The target was the methicillin resistance regulatory protein MecI.

Target sequence: MMEKYQLTPVEHELMEIIWKLGQGTVRDVIACLHPTRHLAYTSVSTILRILQQKNILKAVKAGKQHIYQPLLSKETYAAHSVKNMVKQVFAGDSVNLVAYLVNKNDLSLDDIQAIQTLLESKKKELGK

Starting minibinder: SIERLRRELLEIIDDLRGILRRIRAAKEAGDDRARREAVRQFPELNSYFLEVEEMYERELRAAQ

A model of the two together, with the target as the first chain:
């Protein structure tokens, strides 16, 4: 459920292209990438397949290629993105904070300790 | 059930803490490859935690 409405930056980039095209093959999506964007065919193919497995896209076979069509509308995604952003701003959801900090790619030892403390607090909240 | 979801959340928290311990150890050892490998494991497990947490909260509300 939550994963369906949370897209990584790369997943969102590819979904924006699919929404603009209406549908497309891996080649169609690659043709819409900015020229300085260096995504391998296999990377795009893998991400689109993951989105299909999550029921965000469906795949229709056309010869030896798949045509990907959005099951998740841009409007539905936008509505849930705003809701998730508001939830993150106002919630004490320590796991969302952890995901944000880990995605920064350069955790300090102090950051790691802060996250450990937050996870321990969440554990105490759930348990005895 | 509510109890099963709670146990699953506790297990996921312990797994996330384990990943953080590996990141800390790799960072202290200067082992950048081990650090990146451990960091890579975090996003999917974190997303799964959020999904289970939402189900758990929903079950708690329904039980009231």
């Amino acid at each position: 459920m939550m994963e369906k409405y949370q897209l990584t930056p790369v997943e969102h980039e590819l979904m924006e292209i699919i929404w603009k095209l209406g549908q497309g093959t891996v080649r169609d999506v690659i043709a819409c990438l900015h020229p300085t964007r260096h995504l391998a065919y296999t990377s795009v193919s893998t991400i689109l397949r993951i989105l299909q497995q999550k029921n965000i896209l469906k795949a229709v076979k056309a010869g030896k290629q798949h045509i990907y069509q959005p099951l998740l509308s841009k409007e539905t995604y936008a509505a849930h993105s705003v809701k998730n952003m508001v939830k993150q701003v106002f919630a004490g959801d320590s796991v969302n904070l952890v995901a944000y900090l880990v995605n920064k790619n350069d955790l300090s030892l102090d950051d790691i300790q802060a996250i450990q403390t937050l996870l321990e607090s969440k554990k105490k909240e759930l348990g005895k | 059930s509510i109890e099963r979801l709670r146990r699953e959340l506790l297990e996921i928290i312990d797994d996330l803490r384990g990943i953080l311990r590996r990141i800390r150890a790799a960072k202290e050892a200067g082992d950048d490859r081990a650090r990146r490998e451990a960091v890579r494991q975090f996003p999917e497990l974190n997303s799964y935690f959020l999904e289970v947490e939402e189900m758990y909260e929903r079950e708690l509300r329904a039980a009231q």

All structures and binding effects described here were predicted by computation rather than measured in a laboratory.

After trial 1 put glutamine in place of the binder's Arg17, predicted affinity was higher. On helix 1, arginine had formed a salt bridge with target Glu120 but sat near the positive Lys123. Glutamine hydrogen-bonded to Glu120 and added packing against target Gln116, probably relieving repulsion while keeping a polar partner. This variant became the parent, the best design so far and the base for further mutations.

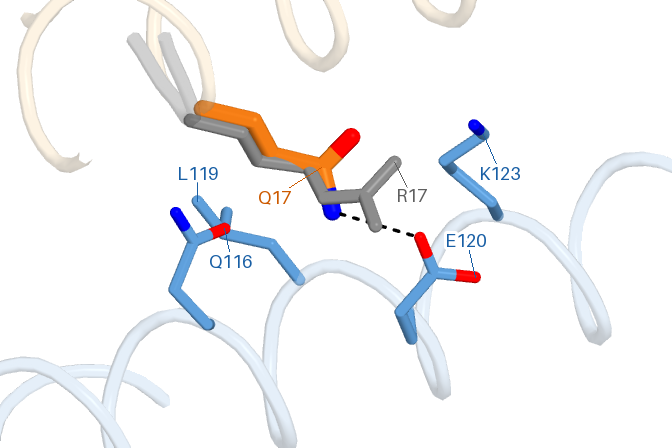
Glutamine (orange) in place of Arg17 (gray), with target Gln116, Leu119, Glu120 and Lys123 in blue. The close-ups each come from a single predicted structure, whose polar contacts are dashed; the text counts only contacts that most of the models share.

Trial 2 put methionine in place of Arg6, histidine in place of Gln17 and methionine in place of Glu57; against the parent, the prediction was far worse. The binder could not be placed reliably, leaving the cause unclear. In the parent, Arg6 had touched target Leu126 and Gln17 had bonded to target Glu120, while Glu57 had no stable partner.

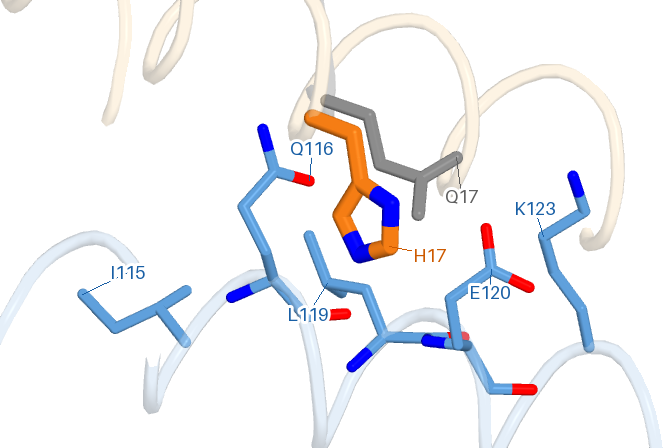
Histidine in place of Gln17, overlaid on the parent's pose near target Gln116, Leu119 and Glu120.

The trial 3 variant, with arginine in place of Pro43, phenylalanine in place of Asn46 and glutamine in place of Leu50, was a stronger predicted binder and became the parent. The binder shifted, and on helix 2 its Arg43 hydrogen-bonded to the backbone of target Val102 and Lys104, where proline had touched Val98. Phe46 covered target Val95, Val98 and Ala99, replacing asparagine's contact with Leu97. Gln50 reached target Val95, and the unchanged Phe42 gained target Val98, Val102 and Ile115. Better burial of this hydrophobic patch plausibly helped, though no mutation was tested alone.

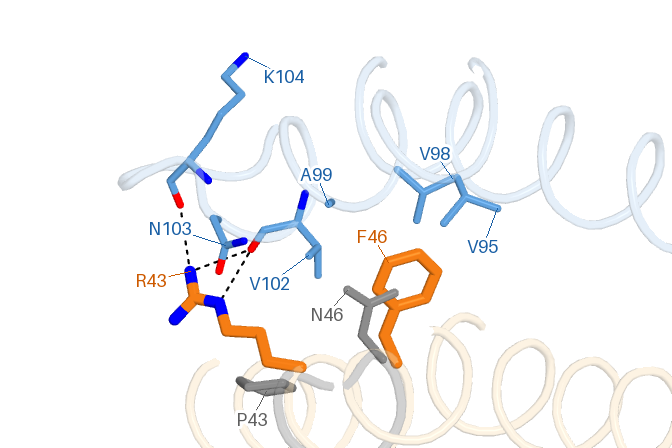
Phenylalanine in place of Asn46 and arginine in place of Pro43 near target Val95, Val98, Val102 and Lys104, with the old binder overlaid on the new pose.

After trial 4 put tyrosine in place of Leu9, asparagine in place of Gln17 and isoleucine in place of Phe46, computed affinity was much lower. Tyr9 added a contact with target Met85, and Asn17 kept glutamine's partners. Ile46 held target Val98 but lost Val95 and Ala99, so poorer coverage of that patch may have contributed.

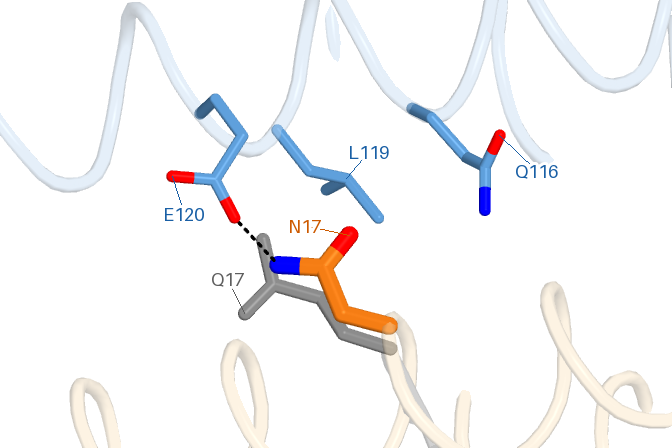
Asparagine in place of Gln17 near target Gln116, Leu119 and Glu120, with the old binder overlaid on the new pose.

Trial 5 tested methionine in place of Arg4, serine in place of Glu11 and glutamate in place of Tyr48, and the prediction roughly matched the parent, which was kept. All three positions lost their contacts, including those with target Val10, Arg49 and Gln53, suggesting that this part of the target contributed little.

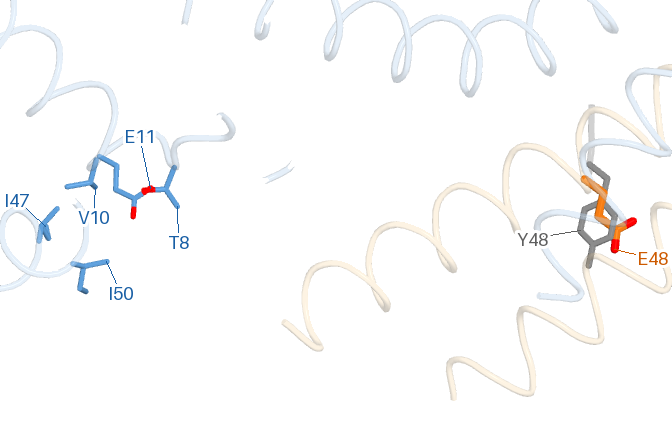
Glutamate in place of Tyr48, with target Val10, Glu11 and Ile47.

With arginine in place of Leu20, the trial 6 variant was a far weaker predicted binder. Leucine had nestled among target Ile112, Ile115 and Gln116, whereas the variant had no dependable binding position. A long, charged side chain probably could not be accommodated in this largely hydrophobic site.

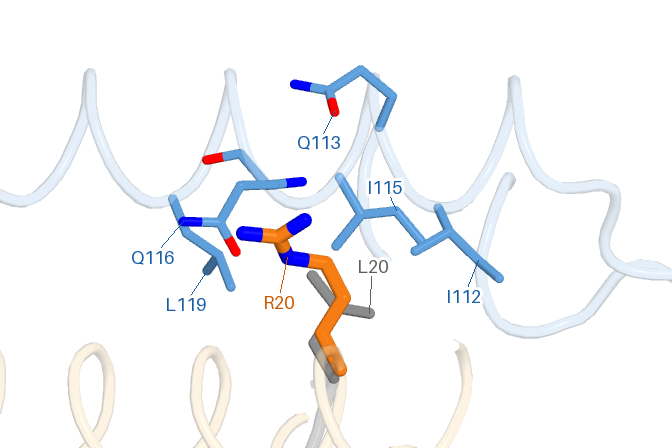
Arginine in place of Leu20, overlaid on the parent's pose near target Ile112, Ile115 and Gln116.

After trial 7 put arginine in place of Ser1, phenylalanine in place of Gln41 and isoleucine in place of Gln50, modelled affinity fell. The first two positions lost hydrogen bonds to target Glu3 and Thr42, respectively, and Ile50 only grazed target Val95. Binder Arg24 also lost its bond to target Gln113, so several small losses may have added up.

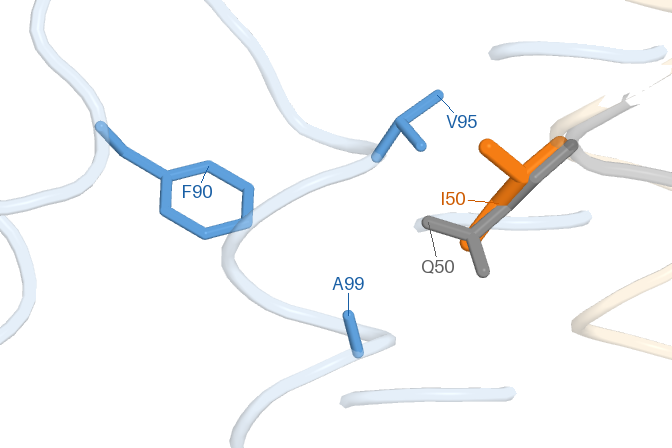
Isoleucine in place of Gln50, with target Phe90, Val95 and Ala99.

Trial 8 combined alanine in place of Ile13, tyrosine in place of Arg24 and tyrosine in place of Phe42; predicted binding was far worse than the parent's. No reliable complex emerged. Alanine may have removed packing against target Lys122 and Lys123, while the tyrosines may have disrupted the bond to target Gln113 and pushed a hydroxyl into Phe42's hydrophobic surroundings.

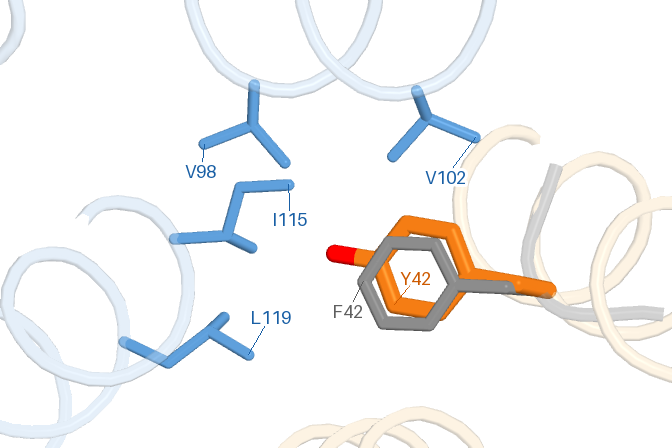
Tyrosine in place of Phe42, with target Val98, Val102, Ile115 and Leu119.

The trial 9 variant, with glutamate in place of Arg4, asparagine in place of Leu20 and histidine in place of Phe42, was expected to bind far more weakly. Its placement was also uncertain. Since losing Arg4 had been tolerated in trial 5, the likelier cause was added polarity at binder positions 20 and 42, both facing target Ile115.

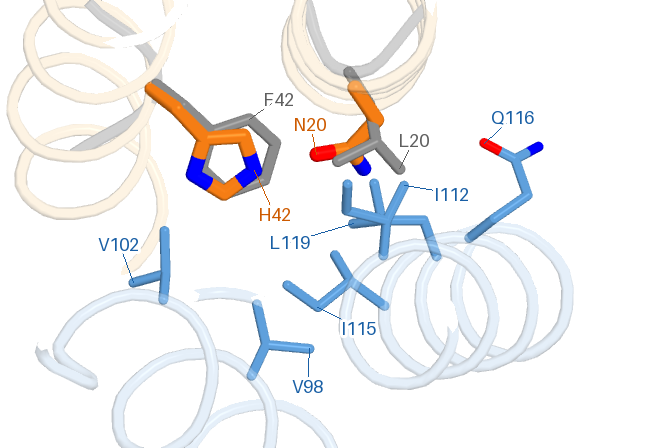
Asparagine in place of Leu20 and histidine in place of Phe42, overlaid on the parent's pose near target Val102, Ile112 and Ile115.

After trial 10 put arginine in place of Glu8, alanine in place of Arg43 and arginine in place of Glu44, predicted affinity was about the same, and the parent stayed. A salt bridge to target Lys54 and backbone bonds to Ala40, Val102 and Lys104 disappeared. The binder shifted, costing Phe42 much of its packing but bringing Ala43 against target Val98 and Leu101 and Ile13 against target Leu119, which perhaps compensated.

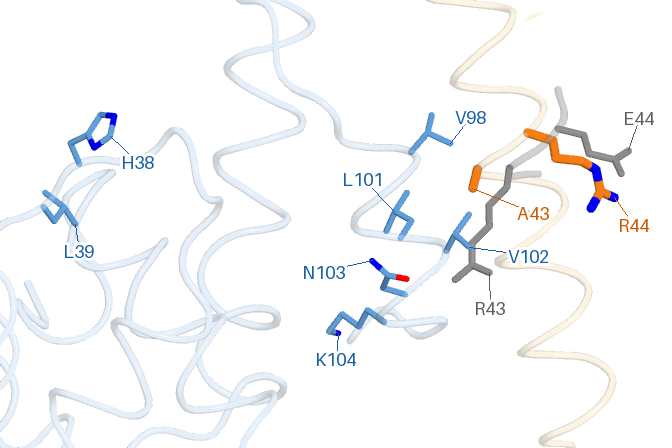
Alanine in place of Arg43 and arginine in place of Glu44, with target Leu39, Val98, Leu101 and Val102.

Trial 11 introduced serine in place of Glu11, methionine in place of Ile23 and phenylalanine in place of Arg35; the prediction improved, making this the new parent. Arg35 had lacked a stable partner, whereas Phe35 lay against target Leu107, plausibly extending the hydrophobic interface. Met23 kept the contact with target Ile112, which binder Lys27 now also reached, and Ser11 gave up bonds to target Arg49 and Gln53. The individual contributions were not separated.

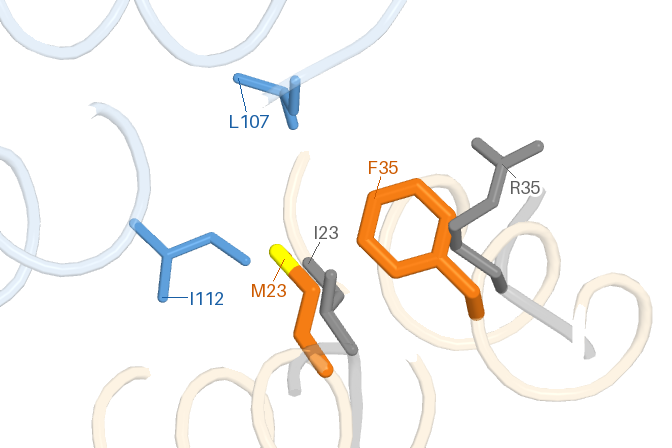
Methionine in place of Ile23 and phenylalanine in place of Arg35, with target Leu107 and Ile112.

With isoleucine in place of Leu10, the trial 12 variant was predicted to bind about as well as the parent and was not kept. Both side chains rested against target Lys123 and Leu126, suggesting that either branching pattern suited the site.

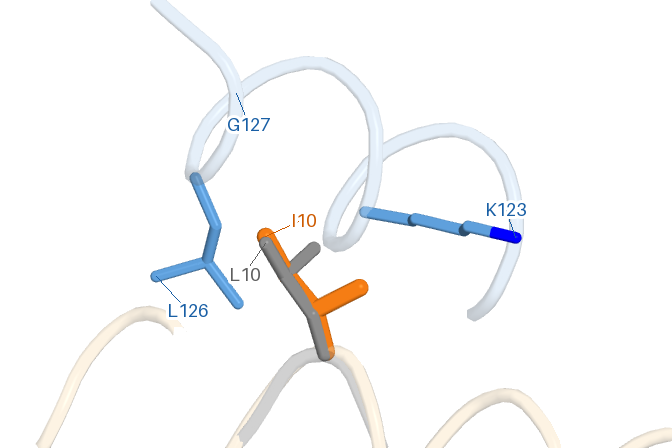
Isoleucine in place of Leu10 near target Lys123 and Leu126, with the old binder overlaid on the new pose.

After trial 13 put glutamine in place of Phe42, computed affinity was lower. The ring had spanned target Val98, Val102, Ile115 and Leu119, while glutamine reached only Val102. This single mutation suggested that a large nonpolar side chain was valuable for bridging the two target helices.

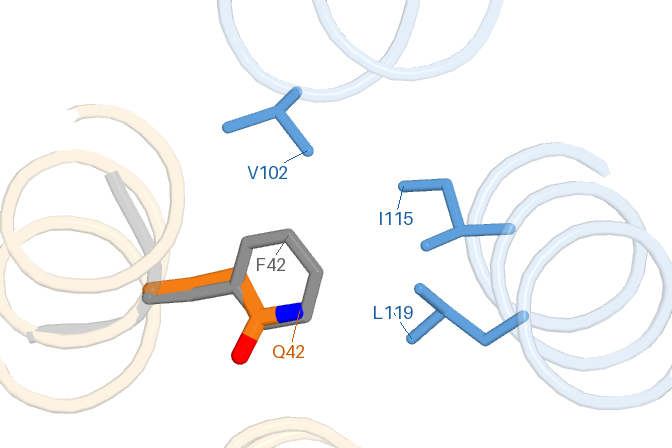
Glutamine in place of Phe42 near target Val102, Ile115 and Leu119, with the old binder overlaid on the new pose.

Trial 14 used methionine in place of Leu10, alanine in place of Asp14 and leucine in place of Arg43; against the parent, predicted binding was far worse. Target Lys123 lost both its packing with binder position 10 and its salt bridge to position 14. Leu43 lacked arginine's hydrogen bonds to target Val102 and Asn103, and the binder shifted. Loosening both binder helices at once may explain the large drop.

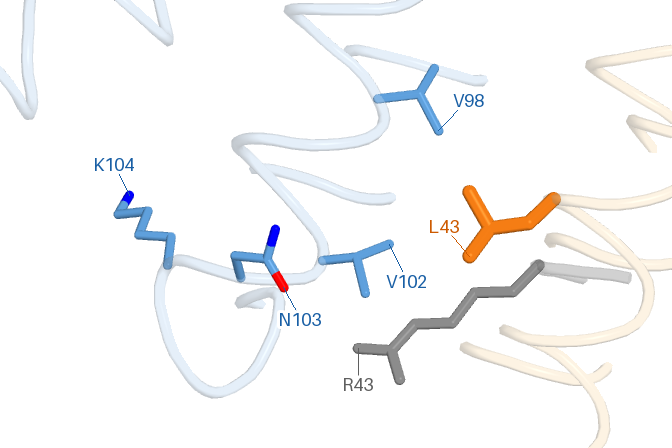
Leucine in place of Arg43, with target Val98, Val102, Asn103 and Lys104.

The trial 15 variant, with serine in place of Ile13, tryptophan in place of Phe35 and aspartate in place of Val39, was a weaker predicted binder. Ser13 lost isoleucine's packing against target Lys122 and Lys123, and Asp39 brought a charge near target Leu107. Trp35 reached target Ile112, but binder Met23 and Lys27 lost it, possibly crowded out by the larger ring.

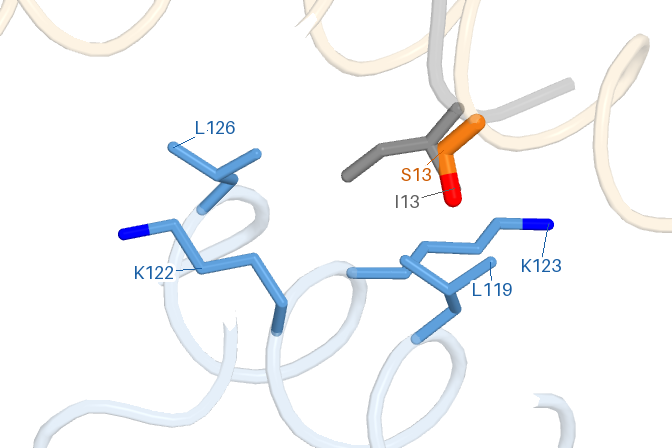
Serine in place of Ile13, with target Leu119, Lys122, Lys123 and Leu126.

After trial 16 put glycine in place of Ala26, modelled affinity was essentially unchanged, and the parent was retained. Neither residue made lasting contact with the target.

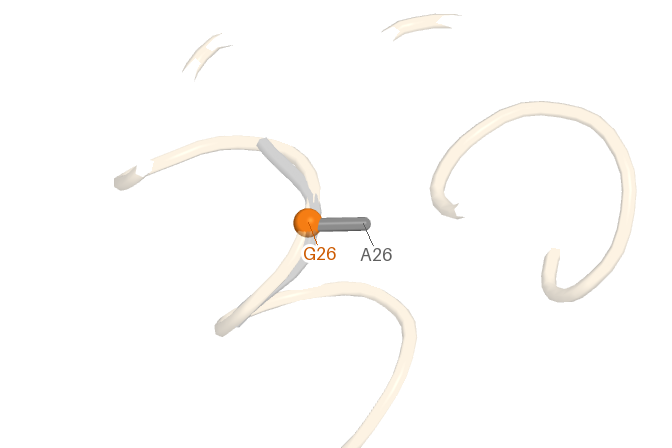
Glycine in place of Ala26, with no target residue close enough to show.

Trial 17 tested valine in place of Leu16, serine in place of Arg43 and phenylalanine in place of Gln50, and the prediction was far worse than for the parent. Val16 still touched target Leu119, but Ser43 lost arginine's hydrogen bonds, and position 50 exchanged target Val95 for Val89 and Ser94. The binder shifted and its Phe42 lost target Val98 and Leu119. Similar Phe42 losses had been tolerated in trial 10, so the contacts did not fully explain the drop.

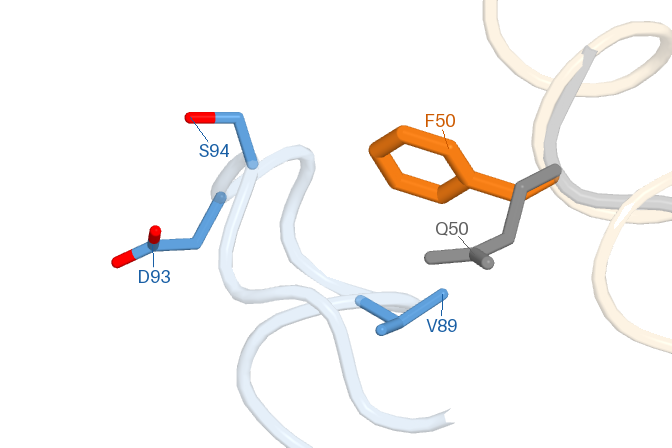
Phenylalanine in place of Gln50 near target Val89, Asp93 and Ser94, with the old binder overlaid on the new pose.

The best design came from trial 11 and was predicted to bind far better than the start, with moderate confidence in its modelled interface. It carried Ser11, Gln17, Met23, Phe35, Arg43, Phe46 and Gln50.

Final sequence: SIERLRRELLSIIDDLQGILRRMRAAKEAGDDRAFREAVRQFRELFSYFQEVEEMYERELRAAQ

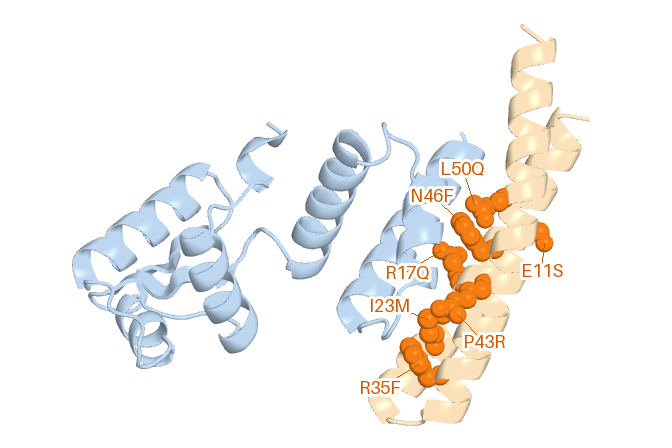
The final complex, with the target pale blue, the binder pale orange and side chains that differ from the start as orange spheres.

Overall, the predictions favored hydrophobic coverage of the target from Val95 to Leu126. The clearest needs were an aliphatic side chain at binder position 20, against target Ile112 and Ile115, and a large nonpolar one at 42, between the target helices. Combined mutations gave less direct support for isoleucine at 13, phenylalanine at 46 over target Val95, Val98 and Ala99, and phenylalanine at 35 on target Leu107.

Around that core, the predictions favored neutral glutamine over arginine at binder position 17, and were consistent with keeping Asp14 opposite target Lys123 and Gln50 beside target Val95. Binder Arg43 supplied hydrogen bonds but was replaceable in one combination. The main things to avoid were charge or added polarity at binder positions 20 and 42 and, less certainly, smaller side chains at 13 and 46 or hydrophobic replacements at 50.